# Nanobody design against a bacterial YchJ-like NTF2-like domain

This site on a bacterial YchJ-like middle NTF2-like domain-containing protein poses a problem of mixed chemistry. A long loop rich in acidic residues runs beside strands bearing both aromatic and charged side chains, so a binder has to bury nonpolar surface without leaving polar groups stranded. All structures and outcomes here are computed, and none has been measured.

Target sequence: MRTASTAERLMRSRFSAFAVHDAAYLLRSWHPSTRPEEIDFDPRLRWTRLEILGTTDGTPFHTEGTVEFRAHYTVRGEEGSQHENSRFARVDGAWVYVDAME

Starting nanobody: QVQLQESGGGLVQAGGSLRLSCAASGITGQILYMAWYRQTPGKQRERIAIIYNKGATAYVDSVKGRFTISRDDAKNTMYLQMNSLIPEDTAVYYCNLRILDYGRNISFWGRGTQVTVSS

Backbone model:
Amino acid sequence: MRTASTAERLMRSRFSAFAVHDAAYLLRSWHPSTRPEEIDFDPRLRWTRLEILGTTDGTPFHTEGTVEFRAHYTVRGEEGSQHENSRFARVDGAWVYVDAME
Amino acid sequence: QVQLQESGGGLVQAGGSLRLSCAASGITGQILYMAWYRQTPGKQRERIAIIYNKGATAYVDSVKGRFTISRDDAKNTMYLQMNSLIPEDTAVYYCNLRILDYGRNISFWGRGTQVTVSS
């Protein structure tokens, strides 16, 4: 797996993976302690846009960081969004998603 | 549908102990974690303890060594053992459940239970 250089780049790649239903990528980029066993996707839900609202740390020179975002989707023609401030960390040198801060 | 039922809050003297419980039912998908938050008037809700689906735990500094989060997987019930309580622990305590269901991370919240620590 090629690894993202920053937490923000990892977040953007994970958004794309959710949009194309790439479960293997999502599981590999999930912190081992928080990783789900499997990922199922709703074919009626479409991720449409990612807004990055802010970051802390998460640069190539950090080992932890946060990315605050709003991810937009539609389901059955109705719009929705998910807001999260997500924690990221390095595991064996690679950025991975840990959990939501709030 | 997911439901969270909290219990165990109340009034306790400083130095005392309480044990909070949060029973979860109707869970779909996979549990990512369960957590306890607390909120005092005029402040934002703060996550104070978390237990992940694989059993790892984490705490904020203000409760480390005094509070212990645990989970009974057979009952889908989370606990918070609160020891050596101080008046600053007075707050409404909320149970939080985070699941992954069909590609979405979804949070559910309990109604909250008041904990009051008298000096």

Residues are numbered sequentially along each chain, not by an antibody scheme. Mutations are always in the nanobody, and each variant is compared with its parent, the best design up to that point.

## 1. Y102L

Tyr102 in CDR3 lies against the target's Asp40, Phe41 and Asp42. With leucine here, predicted affinity is about the same, and the parent stays. Leu102 touches only Asp42, and the binder's Tyr52 loses contact with target Asp99. The ring's broader packing apparently contributes little.

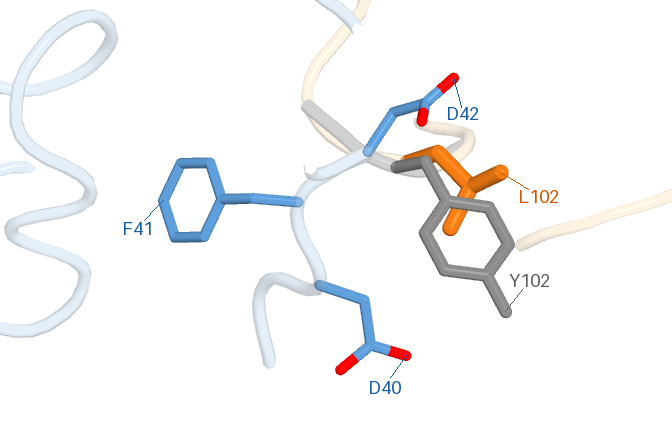
Y102L beside target Asp40, Phe41 and Asp42, with the old side chain gray, the new one orange and target residues blue. Each close-up shows one of several predicted models, with close polar atoms joined by dashes; a bond that most other predictions lack is treated as absent in the text.

## 2. R104D

Arg104, also in CDR3, rests on the target's Leu45 and Trp47. The aspartate variant is predicted to bind far worse and has no reliable pose. Arginine can lay its long carbon chain on these nonpolar residues, whereas aspartate would probably press a charge against them.

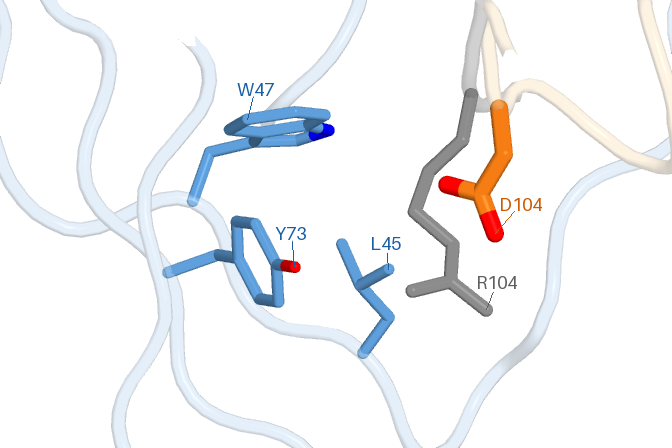
R104D laid onto the parent's pose, near target Leu45, Trp47 and Tyr73.

## 3. L32F+Y33N

In CDR1, Leu32 contacts target Trp30 and Pro36, while Tyr33 contacts target Asp99. The pair of mutations is predicted to be tolerated, without gain, and is not kept.

Phe32 meets Trp30, Thr34 and Asp99, Asn33 finds no steady partner, and the binder's Arg104 reaches target Tyr73. Several polar links disappear, including the binder's Arg98 salt bridge to Glu84 and its Gly103 backbone bond to Asp40. Gains and losses may cancel.

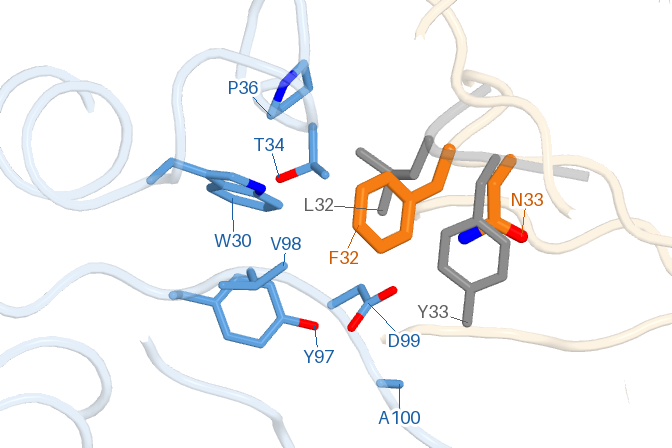
L32F+Y33N among target residues including Trp30, Thr34, Pro36 and Asp99.

## 4. R104M

Methionine replaces the arginine that lies on target Leu45 and Trp47. Predicted affinity is higher, and this variant becomes the parent. Met104 keeps those contacts and adds target Tyr73 and Gln82. A flexible, uncharged chain probably settles into this largely nonpolar patch more easily than a charged one.

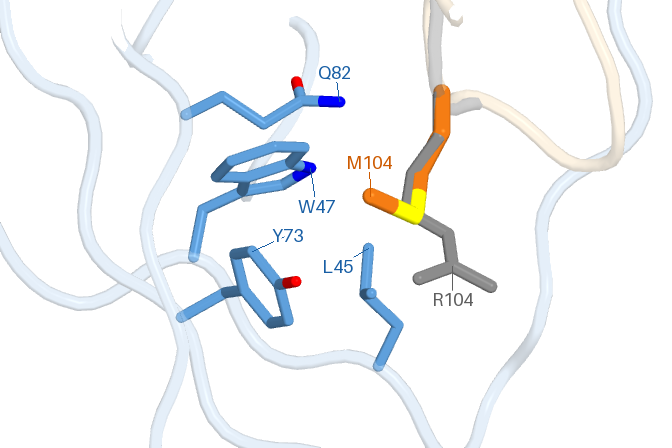
R104M with target Leu45, Trp47, Tyr73 and Gln82.

## 5. L32W

Leu32, which sits against target Trp30 and Pro36, becomes tryptophan. The variant scores far below the parent.

Trp32 touches the target's Trp30, Tyr97 and Asp99 and hydrogen-bonds to its Thr34 backbone. However, the binder's Gln30 loses its bonds to the Glu37 and Glu38 backbone, and Gly103 loses its bond to Asp40. The large indole seems to make room for itself at the expense of the grip on the acidic loop.

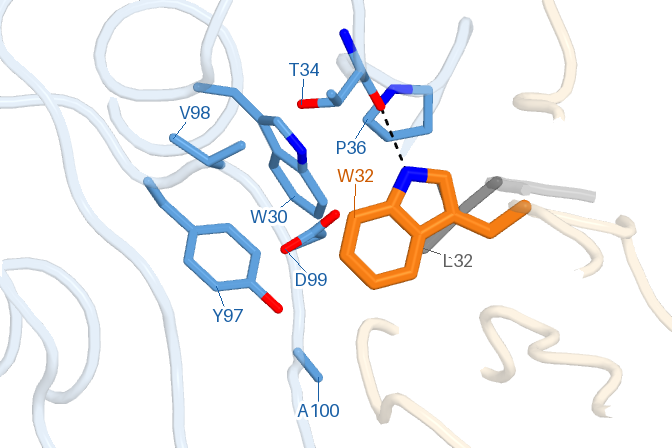
L32W among target residues including Trp30, Thr34, Tyr97 and Asp99.

## 6. K54F

Lys54 in CDR2 donates a hydrogen bond to the backbone of target Pro32. Phenylalanine is predicted to be severely damaging, and no dependable complex emerges. Its ring cannot donate that bond, which may explain the loss.

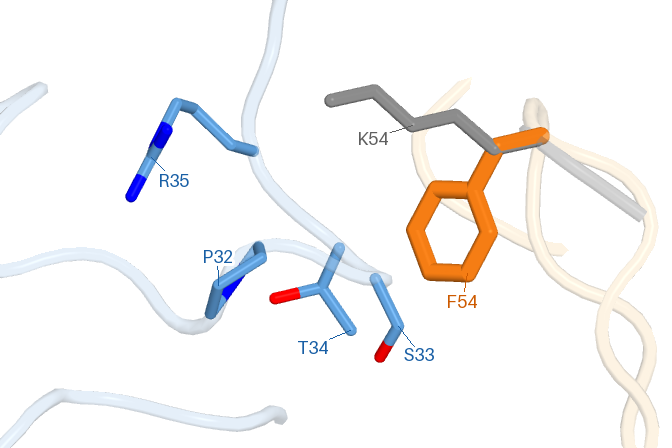
K54F laid onto the parent's pose, beside target Pro32, Ser33, Thr34 and Arg35.

## 7. K54I

The same lysine, bonded to target Pro32, now becomes isoleucine. This is a much poorer predicted binder, with an uncertain placement. Since aromatic and aliphatic replacements fare alike, lysine's amine or its positive charge probably matters.

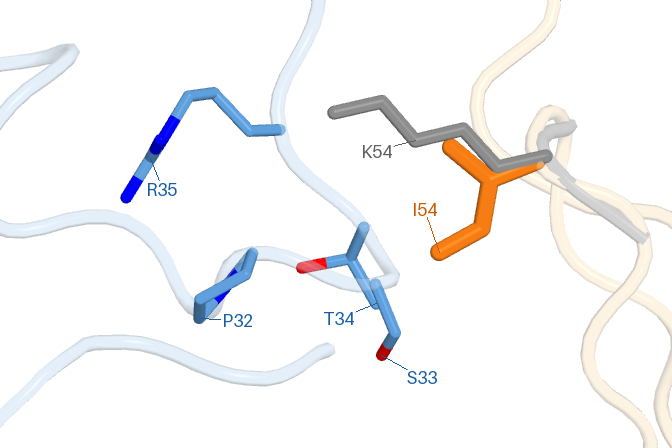
K54I laid onto the parent's pose, along the target loop from Pro32 to Arg35.

## 8. D101S

Asp101 in CDR3 has no steady contact with the target. With serine in its place, predicted affinity is far lower and the pose is unresolved. The contacts do not explain this, though the aspartate might help shape CDR3.

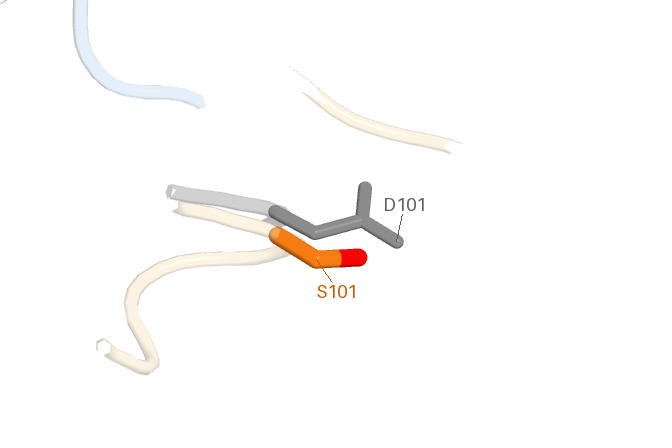
D101S, with no target residue close enough to be drawn.

## 9. Y102G

Glycine removes the ring that lies along target Asp40, Phe41 and Asp42. The change is predicted to be advantageous, and it joins R104M in the parent.

Gly102 forms backbone-to-backbone hydrogen bonds with Asp40 and Asp42, while the binder's Leu32 slips off target Trp30. Losing the ring may let the main chains approach and pair, which fits the small effect of leucine here.

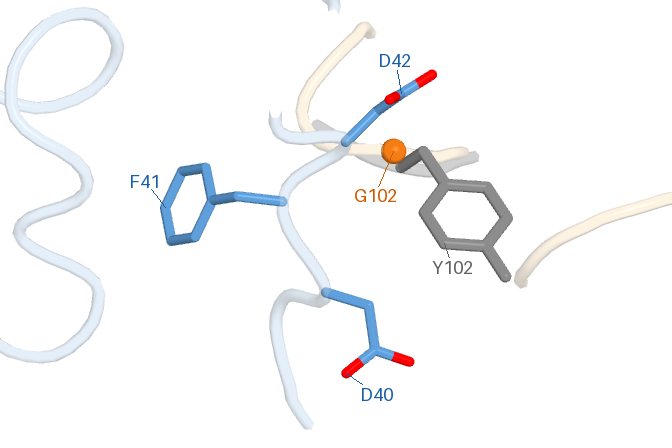
Y102G beside target Asp40, Phe41 and Asp42.

## 10. L32W+D101S

In this parent, Leu32 touches only target Pro36, and Asp101 still has no steady partner. Changing both gives a variant predicted to bind much worse.

Trp32 takes up its earlier position by target Trp30, Thr34, Tyr97 and Asp99, and Ser101 makes no lasting contact. The binder's Arg98 loses Glu84 and Tyr97, and its Leu100 loses Ile39. New contacts elsewhere, such as binder Asn105 with Glu84, evidently do not compensate. This variant alone cannot apportion the cost between the mutations.

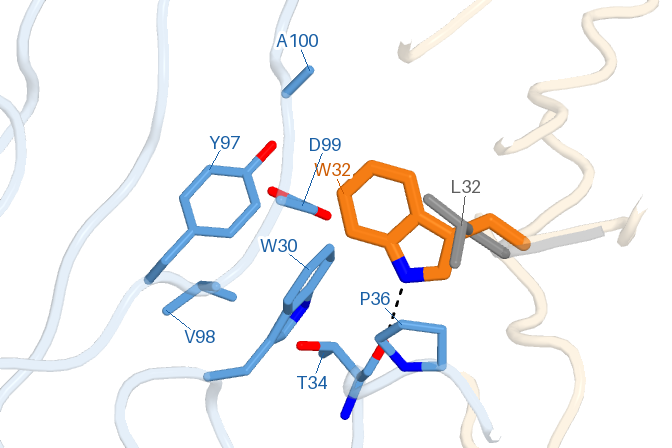
L32W from this pair, with target residues including Trp30, Thr34, Tyr97 and Asp99.

## 11. Y33R+K54D

Tyr33 lies on target Asp99 and hydrogen-bonds to the Ala100 backbone, while Lys54 bonds to the Pro32 backbone. Predicted affinity for the double mutant is far lower, with no trustworthy pose. Aspartate cannot donate lysine's hydrogen bond, and earlier losses of Lys54 suggest that this could suffice. The effect of Arg33 remains unknown.

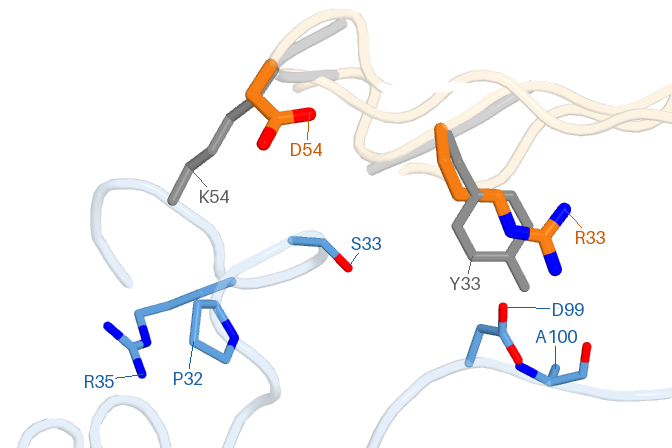
Y33R+K54D laid onto the parent's pose, near target Pro32, Ser33, Arg35, Asp99 and Ala100.

## 12. L32W

Tryptophan alone now replaces the leucine touching target Pro36, in the parent carrying Gly102. The variant scores below that parent.

Trp32 makes the same contacts as before. Once more the binder's Arg98 loses Glu84 and Tyr97 and its Leu100 loses Ile39, so these losses do not require D101S. The drop is smaller than in variant 10, suggesting that Ser101 adds a cost of its own.

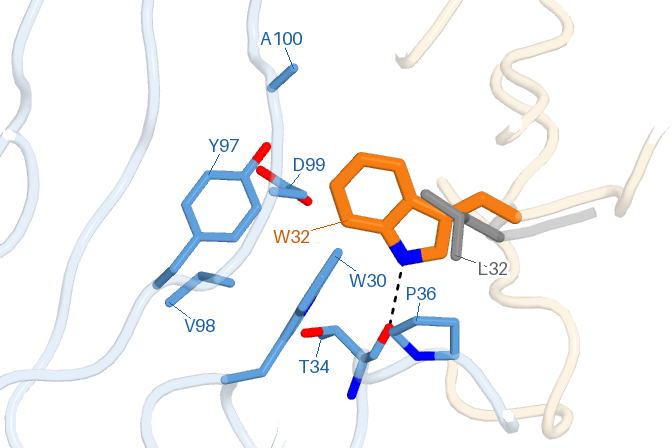
L32W with target residues including Trp30, Pro36, Tyr97 and Asp99.

## 13. L100D

Leu100 in CDR3 nestles against the target's Trp30, Pro36 and Ile39. Aspartate makes a poorer predicted binder. It only grazes target Glu38 and Ile39, the binder's Gly103 loses its bond to Asp40, and its Lys54 comes near the like-charged Arg35. A short carboxylate is probably ill suited to a nonpolar patch bordered by acids.

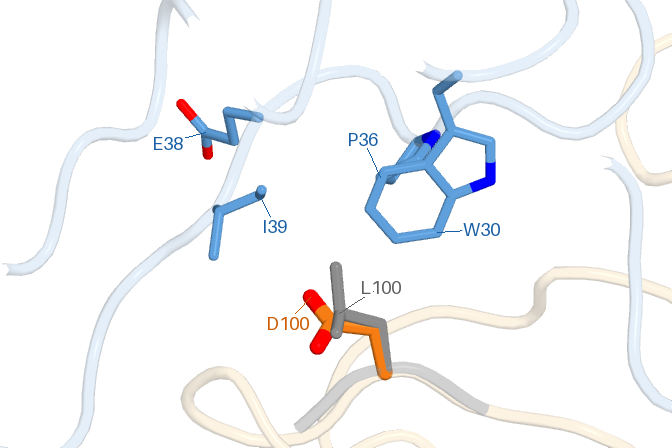
L100D near target Trp30, Pro36, Glu38 and Ile39.

## 14. K54I

Isoleucine again replaces the lysine bonded to target Pro32, this time with Gly102 present. The mutation is predicted to be highly damaging and leaves the docking uncertain. The extra backbone pairing in CDR3 apparently cannot make up for it.

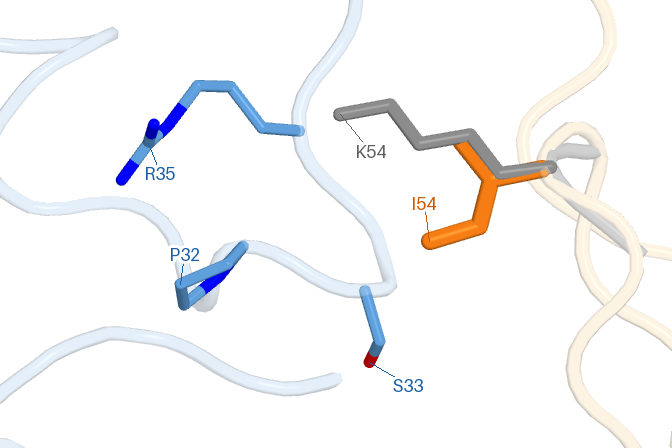
K54I laid onto the parent's pose, beside target Pro32, Ser33 and Arg35.

## 15. L32M+G103Y

Leu32 contacts target Pro36, and Gly103 pairs its backbone with target Asp40. This variant scores far below the parent and yields no credible pose. A tyrosine might crowd the close backbone pairing, but neither mutation is tested alone, so the cause is unsettled.

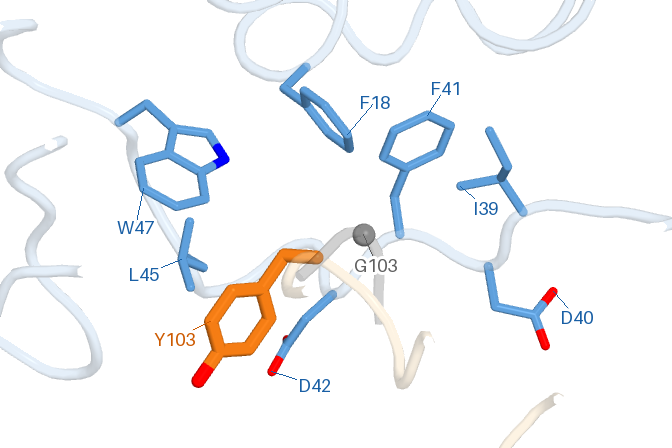
G103Y from this pair, among target residues including Phe18, Ile39, Asp40, Phe41 and Trp47.

## 16. L100Y+G102K

Leu100 sits on target Trp30, Pro36 and Ile39, and Gly102 pairs with the backbone of Asp40 and Asp42. The double mutant is predicted to bind better and is kept.

Tyr100 retains the nonpolar contacts and adds a hydrogen bond to the Asp40 backbone. Lys102 keeps only the Asp42 backbone bond and also packs against that residue, so pairing here does not require glycine. Its charge may suit the acidic loop, although no salt bridge appears. The gain cannot be assigned to either mutation alone.

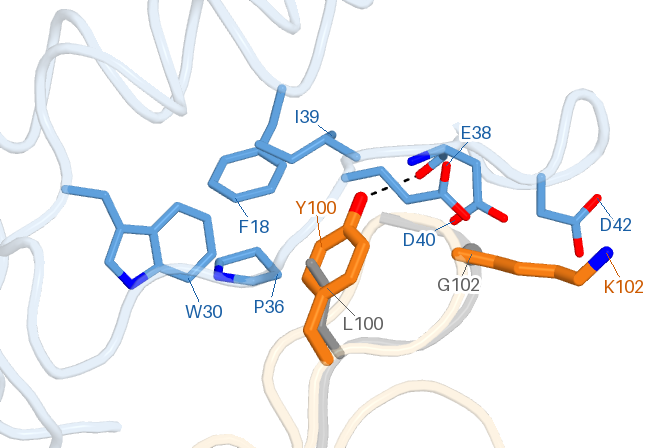
L100Y+G102K with target residues including Trp30, Pro36, Ile39, Asp40 and Asp42.

## The resulting design

Variant 16 is the best overall, carrying L100Y+Y102K+R104M relative to the start. Its predicted affinity is far higher than the starting nanobody's, and its interface is modelled with confidence.

Final nanobody: QVQLQESGGGLVQAGGSLRLSCAASGITGQILYMAWYRQTPGKQRERIAIIYNKGATAYVDSVKGRFTISRDDAKNTMYLQMNSLIPEDTAVYYCNLRIYDKGMNISFWGRGTQVTVSS

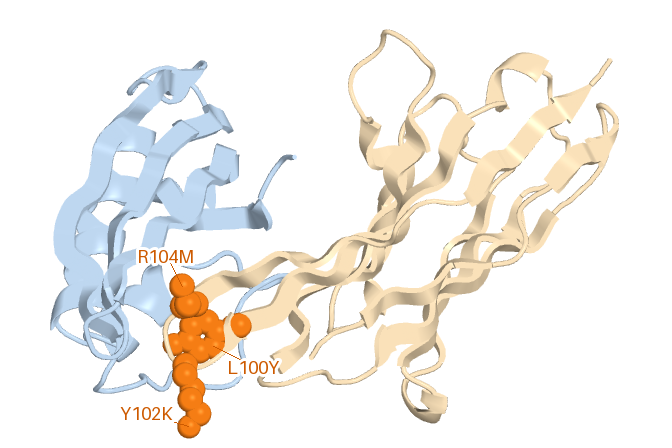
The final complex, with the target pale blue, the binder pale orange and side chains that differ from the start as orange spheres.

## What this target wants

The predictions favor a CDR3 that covers two nonpolar patches and pairs with the backbone between them. Binder position 100 suits leucine or tyrosine against Trp30, Pro36 and Ile39, and position 104 suits methionine against Leu45, Trp47 and Tyr73. Aspartate is disfavored at both. Positions 102 and 103 supply backbone bonds to Asp42 and Asp40, with glycine or lysine at 102 and glycine the prudent choice at 103.

Around this core, the best model retains the binder's Gln30 on the acidic loop's backbone, Tyr33 by Asp99, and salt bridges from Arg47 to Asp99 and Arg98 to Glu84. The predictions also favor keeping the binder's Lys54 and Asp101, although neither shows a steady contact in the final model, and avoiding tryptophan at position 32, where added contacts come with lower predicted affinity.